Mutating a nanobody against an acyl carrier protein

The target is an acyl carrier protein from Hyphomicrobiales: MSELQAAKAVLSRALFIPEAMIGDDADISAVKPMDSLAFESLVLEIERHLGVEFDVVRLIGVKSVRDLAAVLEKAG

The starting nanobody, numbered sequentially along its chain, is: QVKLEESGGGLVQAGGSLRLSCAASGRTFSILILGWFRQTPGKERELVAAIVISLDRIHYADSVKGRFTISRDNAKSTVYLQMNSLKPEDTAVYYCAAWISIGLSLYWGPGTQVTVSS

This is the structural model for those sequences.
Amino acid sequence: MSELQAAKAVLSRALFIPEAMIGDDADISAVKPMDSLAFESLVLEIERHLGVEFDVVRLIGVKSVRDLAAVLEKAG
Amino acid sequence: QVKLEESGGGLVQAGGSLRLSCAASGRTFSILILGWFRQTPGKERELVAAIVISLDRIHYADSVKGRFTISRDNAKSTVYLQMNSLKPEDTAVYYCAAWISIGLSLYWGPGTQVTVSS
Repeated sequence: MSELQAAKAVLSRALFIPEAMIGDDADISAVKPMDSLAFESLVLEIERHLGVEFDVVRLIGVKSVRDLAAVLEKAG
Repeated sequence: QVKLEESGGGLVQAGGSLRLSCAASGRTFSILILGWFRQTPGKERELVAAIVISLDRIHYADSVKGRFTISRDNAKSTVYLQMNSLKPEDTAVYYCAAWISIGLSLYWGPGTQVTVSS
């Protein structure tokens, strides 16, 4: 699974939207508003993908799906 | 929005202590991460310590682990940074910062100067 596909998968699971509706360069804040519950779910899905605890502060500065993919790649 | 105001900065001798406070106001209910950055002239702001509020997790920069403690008053929208065993290298402007959503920029306070003399 590419990290771009992984980024879409974790977002899909956290936000309850189909992966097919998530573009490679989509602005994450425009996909769906993210409350604290969705954010918690996103972090848990990321950690499930990585298999280890994730340094959540790495998400600061992430804007697009592609940015999220880059963060997942470096953490892997 | 969110407005942030720092206090508690100042001049202190090496080995001393300071406690910084940051009062948040506005839409504070939506803050996901609240914490502290610092900046020295000619360098980018670096993360010092943060609380990931929804997960109740704390992050520290390696350079401050064991010396600095971040805490939050749950009844008030205030975060604290207890800085012990201060070194001249800790001299910086300290900024409170709040992150309300993935994909958005941080909210910043105006900053407070911390100066540690040897």

All structures and binding effects here are model predictions, and experiments might show something different.

Design 1. Problem: The first parent is the starting nanobody. Its I33 rests on target I60, S54 meets target E40, S101 grazes target M34, and I102 sits among target I28, M34, L59 and V62. What do I33M, S54H, S101W and I102Y do together? Solution: Predicted affinity decreases sharply, and the parent stays. No reliable pose emerges, so there are no new contacts to read. Two aromatic rings side by side may overcrowd CDR3, but any of the four mutations could be responsible.

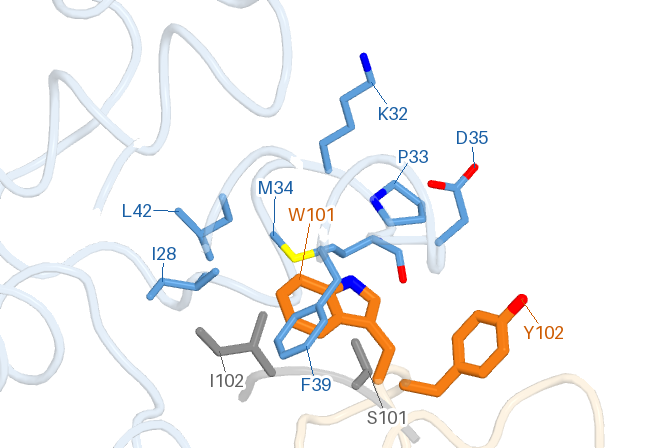
I102Y and S101W laid onto the parent's pose near target I28, M34 and F39, with old side chains gray, new ones orange and target residues blue. Only one of the repeated predictions is pictured each time, with dashes for its possible hydrogen bonds; the description keeps to bonds found in a majority of the models.

Design 2. Problem: In the binder's CDR2, S54 touches target E40, and L55 touches E40 and V43. In CDR3, S101 brushes target M34, while G103 makes a backbone-to-backbone hydrogen bond with target V62. How does the binder fare with S54D, L55F, S101A and G103A? Solution: There is a large decrease in predicted affinity. The pose shifts, A103 lacks the backbone bond, F55 loses target V43, and binder R57 parts from target E53. The added negative charge of D54 near target E40 may also hurt.

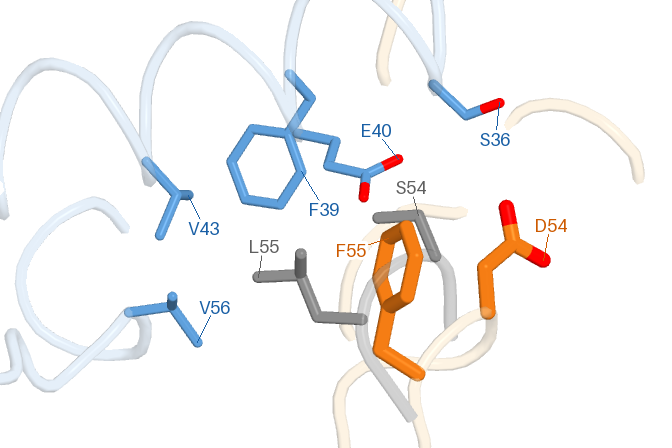
L55F and S54D beside target S36, F39, E40 and V43.

Design 3. Problem: Binder L32 lies against target S36 and F39, and R57 forms salt bridges with target E47 and E53. I33 and I102 both touch nonpolar target side chains. What follows from L32K, I33M, R57N and I102V? Solution: Predicted affinity decreases steeply, and the binder cannot be placed with confidence. Putting a lysine against a phenylalanine and removing the charge that pairs with two glutamates are both plausible costs, though neither is tested alone.

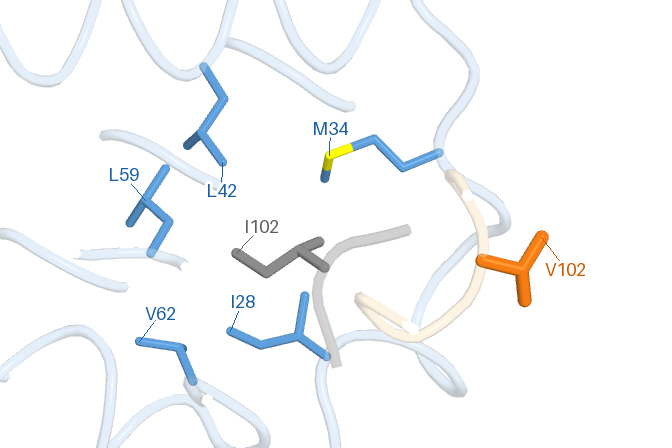
I102V laid onto the parent's pose among target I28, M34, L59 and V62.

Design 4. Problem: W99, in the binder's CDR3, presses its large ring against target F39, L59 and I60. What happens with W99L alone? Solution: Predicted affinity increases, and this design becomes the parent. L99 only skims target I60, but binder V52 and I102 now both reach target F39, while I102 gives up target V62. The tryptophan may have been keeping its neighbors away from F39, so a residue with many contacts is not necessarily the best fit.

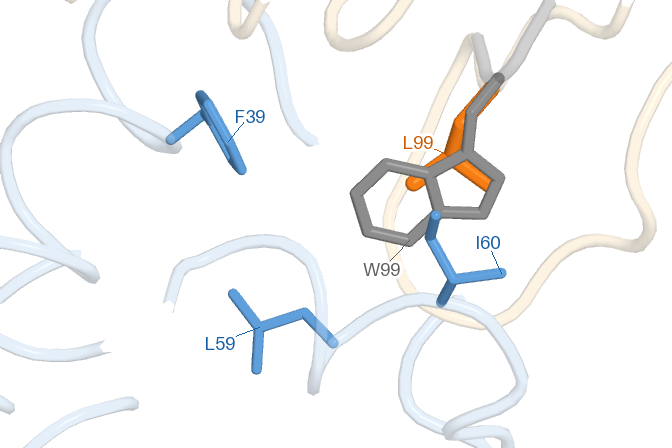
W99L beside target F39, L59 and I60.

Design 5. Problem: Binder L99 lightly touches target I60, I102 nestles among target I28, M34, F39 and L59, and S54 lies in CDR2, where it began beside target E40. Where do S54Y, L99P and I102N lead? Solution: They bring a large decrease in predicted affinity, with no dependable pose. Asparagine would put a polar amide in an oily pocket, and proline could distort the base of CDR3. The tyrosine's share is unknown.

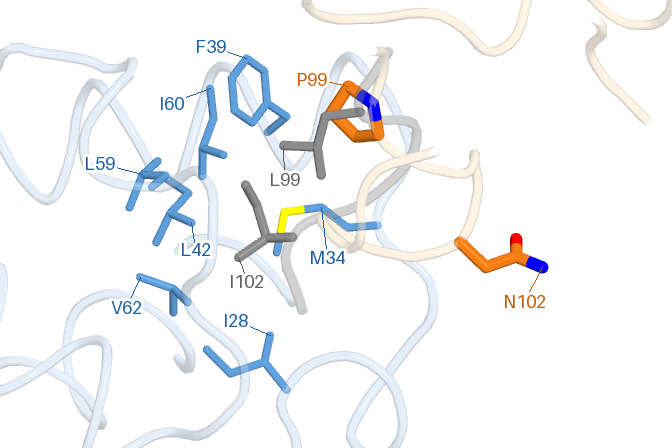
I102N and L99P laid onto the parent's pose near target I28, M34, F39 and I60.

Design 6. Problem: Binder I100 grazes target M34, I102 occupies the pocket of target I28, M34, F39 and L59, and S105 hydrogen-bonds to target K63. What is the effect of I100V, I102V and S105P? Solution: Predicted affinity increases, and all three mutations pass into the new parent. V100 still grazes M34, V102 keeps its pocket contacts except L59, and P105 has no lasting partner. The contacts do not explain the gain, though proline might stiffen the loop in a useful shape. I102V also appeared in design 3, so a poor combination can hide an acceptable mutation.

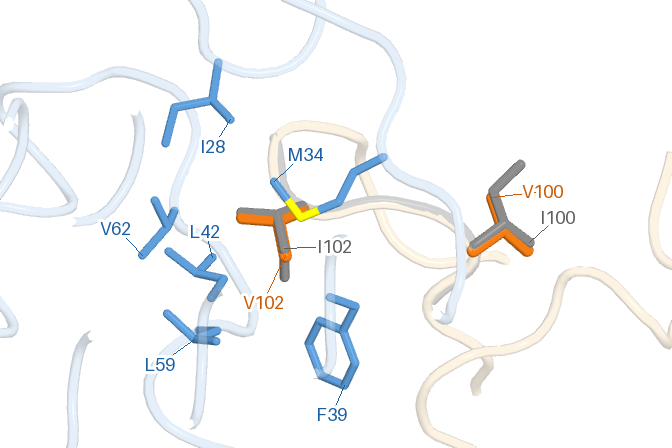
I102V and I100V near target I28, M34, F39 and L59.

Design 7. Problem: Binder I33 now touches target F39 and I60. G103 bonds to the backbone of target V62, L104 leans on target S29, and L106 on target I60. How do I33L, G103T, L104V and L106I play out? Solution: Predicted affinity decreases greatly, and no trustworthy pose is found. Three mutations merely reshape aliphatic side chains, whereas threonine adds a branch where the backbone meets the target. That makes G103T a suspect, without clearing the others.

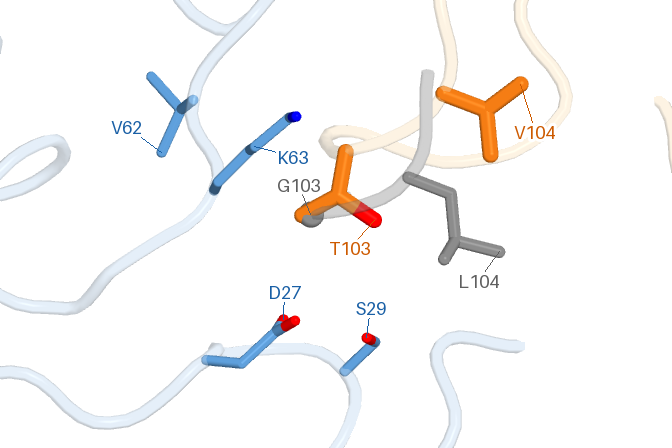
G103T and L104V near target D27, S29, V62 and K63.

Design 8. Problem: Binder V52 lies against target F39 and V56, while F29, L34 and I53 make no persistent contact with the target. What comes of F29D, L34I, V52I and I53P? Solution: The result is an increase in predicted affinity, and the parent takes on all four. I52 keeps the same partners, the other three still have none, and binder R57 loses its salt bridge to target E53. The contacts offer no clear explanation. Snugger filling by I52 or better-shaped loops could contribute.

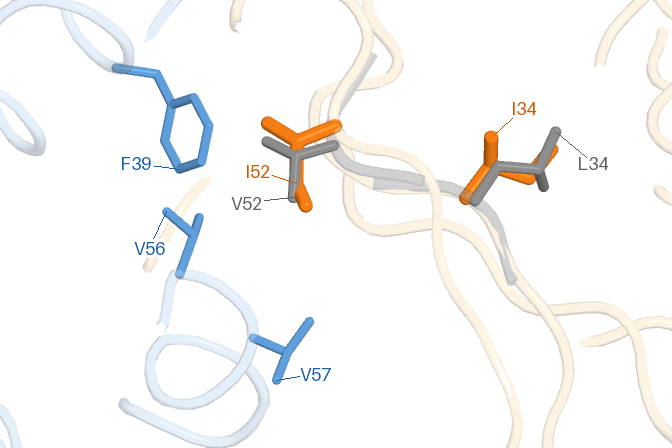
V52I and L34I near target F39, V56 and V57.

Design 9. Problem: Binder V102 touches target I28, M34 and F39. What does one more carbon, through V102L, do here? Solution: Predicted affinity is essentially unchanged, so the parent keeps valine. L102 gains target L59 and V62 but leaves F39, and binder I52 also loses F39. The gains and losses seem to cancel, suggesting that this pocket accepts more than one aliphatic shape.

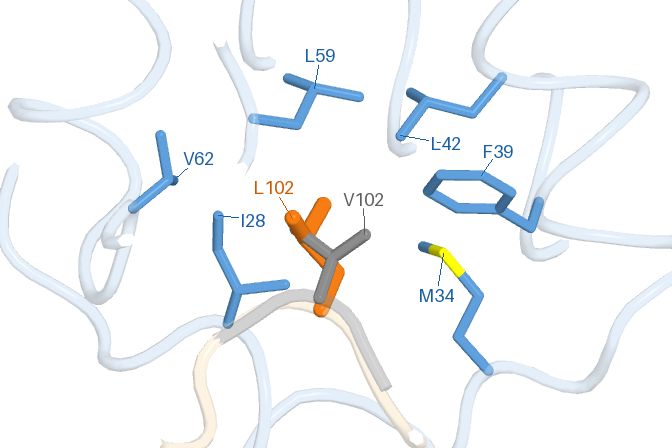
V102L among target I28, M34, F39, L59 and V62.

Design 10. Problem: Binder R57 pairs with target E47 and rests on E53. V102 sits in the nonpolar pocket, G103 bonds to target V62, and L104 touches target S29. What do R57L, V102W, G103W and L104Q produce? Solution: Predicted affinity decreases by a wide margin. The pose moves, with W103 filling the pocket around target I28 and M34 and W102 lying on target F39, L59 and I60. The salt bridge and backbone bond disappear, and binder L32 and I33 lose F39. The extensive new packing apparently cannot repay what is displaced.

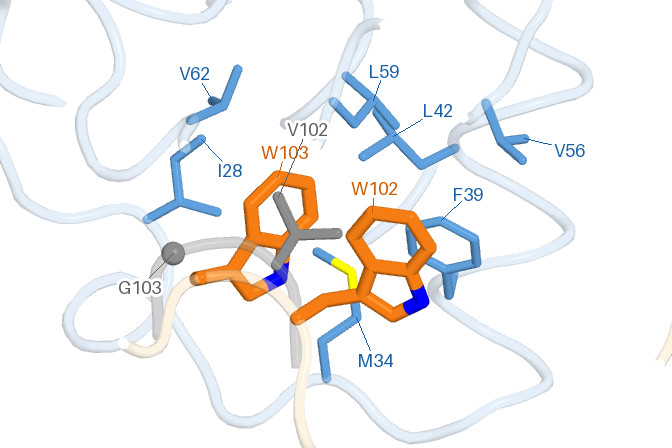
G103W and V102W among target I28, M34, F39 and L59.

Design 11. Problem: Binder S54 skims target S36, F39 and E40, and L55 lies on target E40 and V43. S101 now hydrogen-bonds to the backbone of target M34, and G103 to that of V62. How does the design respond to S54G, L55P, S101T and G103Q? Solution: A steep decrease in predicted affinity follows, and the pose is uncertain. The mutations may disturb both backbone anchors of CDR3, while glycine and proline could reshape CDR2.

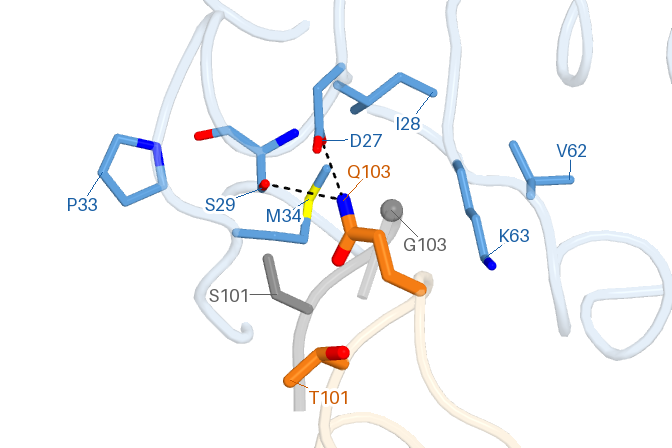
G103Q and S101T near target S29, M34, V62 and K63.

Design 12. Problem: Binder L32 covers target S36 and F39, H59 hydrogen-bonds to target D55 and touches V57, and G103 holds the backbone of target V62. What is the outcome of L32I, H59K and G103I? Solution: Predicted affinity decreases heavily, with no credible placement on the target. Lysine could in principle pair with D55, but it lacks histidine's flat ring, and isoleucine may be too bulky for binder position 103. The effects cannot be separated.

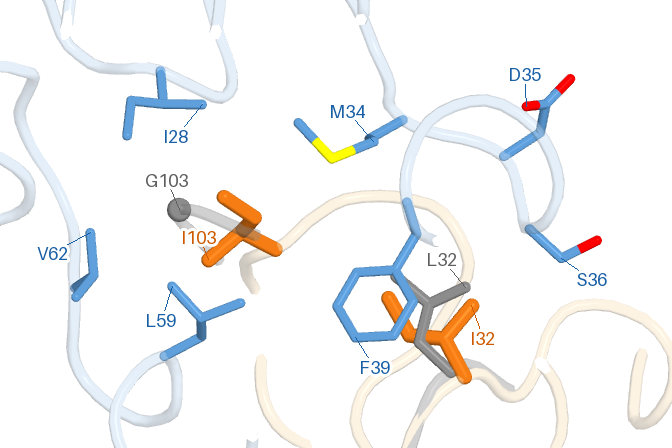
G103I and L32I laid onto the parent's pose near target M34, S36, F39 and V62.

Design 13. Problem: Binder L55 meets target E40 and V43, H59 bonds to target D55, V102 sits by target I28, M34 and F39, and G103 bonds to target V62. What about L55V, H59L, V102M and G103Y? Solution: Together they cause a large decrease in predicted affinity and leave the pose unresolved. Leucine cannot make histidine's hydrogen bond, valine has less reach toward V43, and the glycine is gone, so several losses may add up.

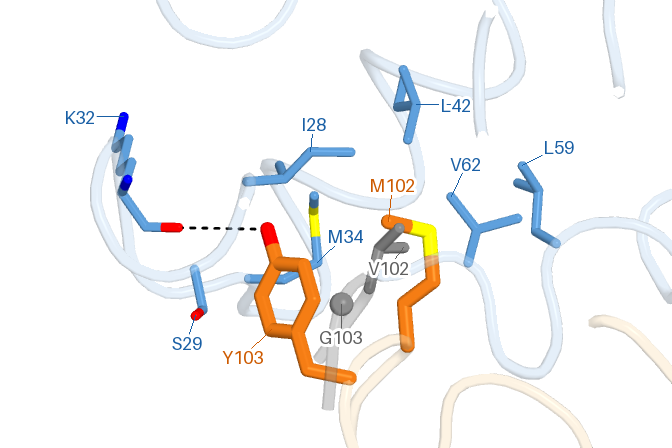
V102M and G103Y near target I28, S29, M34 and V62.

Design 14. Problem: Binder S54 lies close to target E40, L55 touches target E40 and V43, and L104 rests on target S29. Which way do S54R, L55H and L104G move the prediction? Solution: Predicted affinity decreases markedly. R54 does form a salt bridge with E40, but H55 loses V43, G104 only brushes target S29 and K63, and binder I52 leaves target F39. The new charge pair seems too little to offset the lost packing.

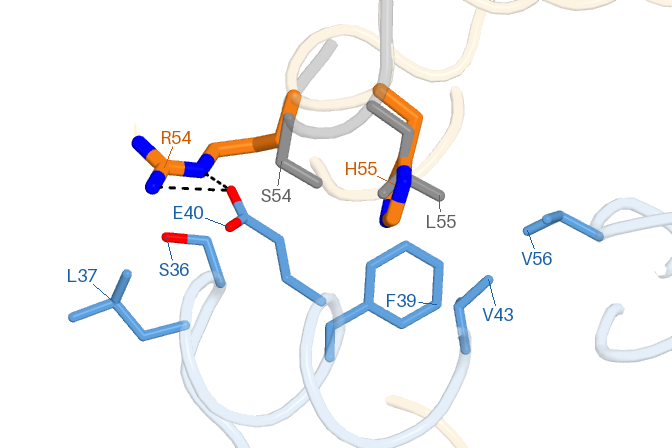
L55H and S54R beside target S36, F39, E40 and V43.

Design 15. Problem: Binder L32 touches target S36 and F39, V100 grazes target M34, G103 bonds to target V62, and L106 lies on target I60. What results from L32I, V100F, G103Y and L106W? Solution: The decrease in predicted affinity is large. I32, F100 and W106 keep the old partners, while Y103 trades the V62 bond for one to the backbone of target M34 and also touches S29 and K63. Binder V102 leaves target I28 and M34 for L59 and a backbone bond with G61, and framework F37 loses target I60. CDR3 appears to be pushed out of its seat.

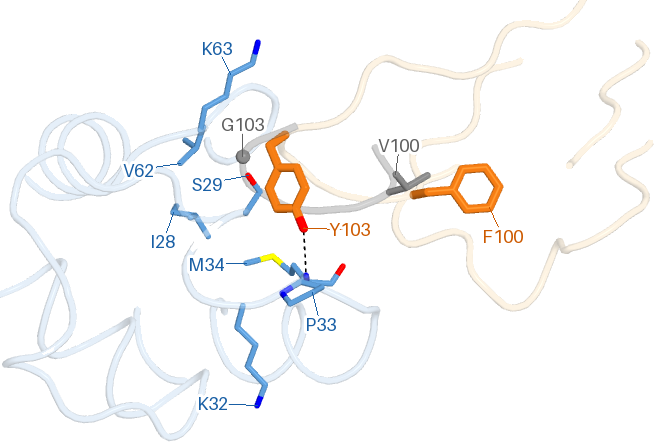
G103Y and V100F near target S29, M34, V62 and K63.

Design 16. Problem: Binder G103 has no side chain and holds target V62 through its backbone. What does G103N do by itself? Solution: Predicted affinity decreases sharply. N103 hydrogen-bonds to target D27 and S29 and touches K63, but the V62 backbone bond is lost. Binder V102 swaps target I28 for V62, I52 loses target F39, and F37 loses target I60. Glycine probably permits a close approach or backbone shape that side chains prevent, which fits every replacement tried here.

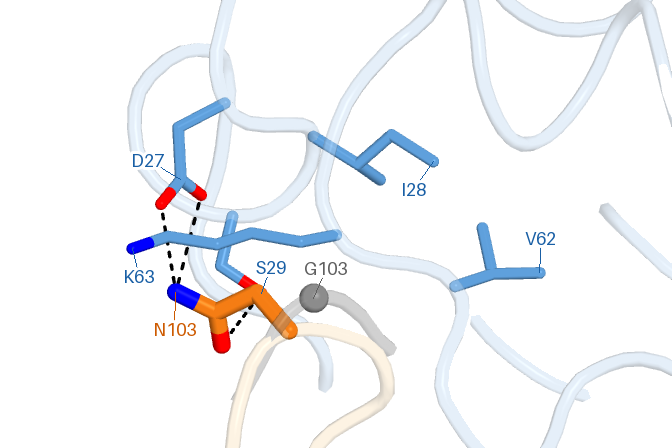
G103N beside target D27, S29, V62 and K63.

Design 17. Problem: Binder V100 makes only glancing contact with target M34. What happens when V100T swaps a methyl for a hydroxyl? Solution: Predicted affinity holds about level, and the parent stays. T100 grazes M34 just as valine does, so this position is probably too peripheral for a little polarity to matter.

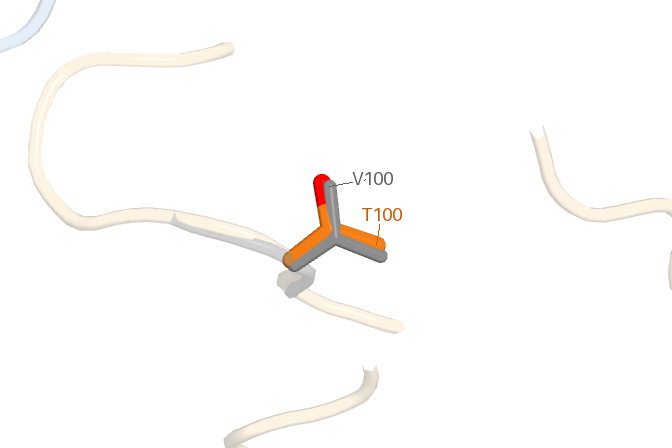
V100T, with no target residue close enough to be drawn.

Design 18. Problem: V100I restores the binder's original residue where valine skims target M34. How does it compare with the parent? Solution: Predicted affinity hardly moves, and valine is retained. I100 makes the same faint contact. This suggests that the gain in design 6 owes more to I102V or S105P, although the surrounding sequence has since changed.

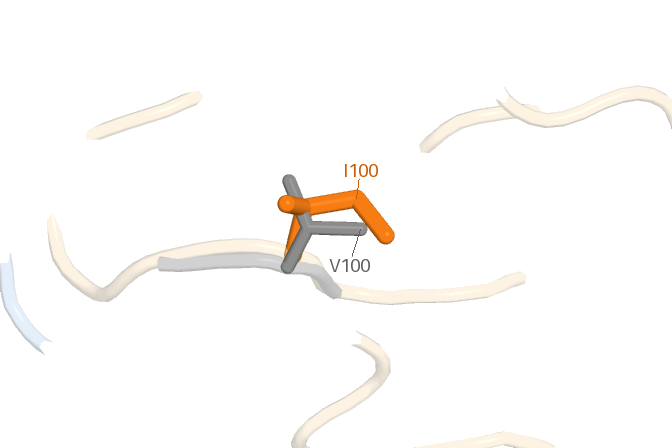
V100I, with no target residue near enough to appear.

The best design overall is design 8, which carries F29D, L34I, V52I, I53P, W99L, I100V, I102V and S105P. Its interface is modelled with confidence, and its predicted affinity is far above that of the starting nanobody.

Its sequence is: QVKLEESGGGLVQAGGSLRLSCAASGRTDSILIIGWFRQTPGKERELVAAIIPSLDRIHYADSVKGRFTISRDNAKSTVYLQMNSLKPEDTAVYYCAALVSVGLPLYWGPGTQVTVSS

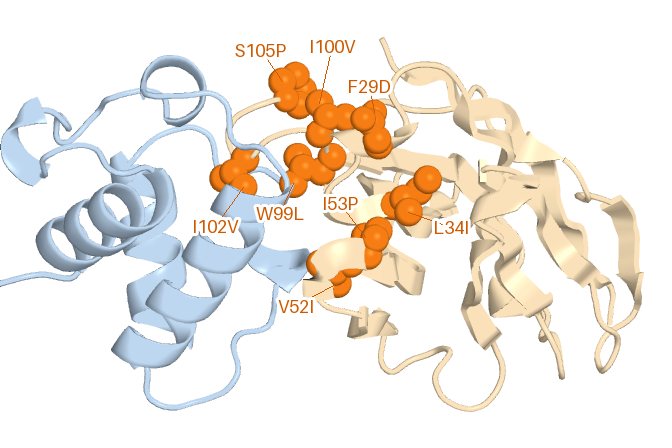
The final complex, with the target pale blue, the binder pale orange and the side chains that differ from the start as orange spheres.

What does this target want from a binder? The predictions favor moderately sized aliphatic side chains over its nonpolar surface. Binder L32, I33, I52 and V102 surround target F39, and valine or leucine at 102 suits the pocket by target I28 and M34. Binder I33, F37 and L106 cover target I60, L47 meets target V57, L55 reaches target V43, and L104 rests on target S29. Leucine is preferred to tryptophan at binder position 99, while position 100 accepts valine, isoleucine or threonine.

The favored design also keeps a few polar anchors: binder R57 with target E47, H59 with target D55, S101 with the backbone of target M34, and G103 with the backbone of target V62. Of these, only the glycine is tested alone, and it is the clearest residue to preserve. The predictions argue against a side chain at 103, against crowding CDR3 with aromatic rings, and against gaining a new polar contact at the cost of existing packing.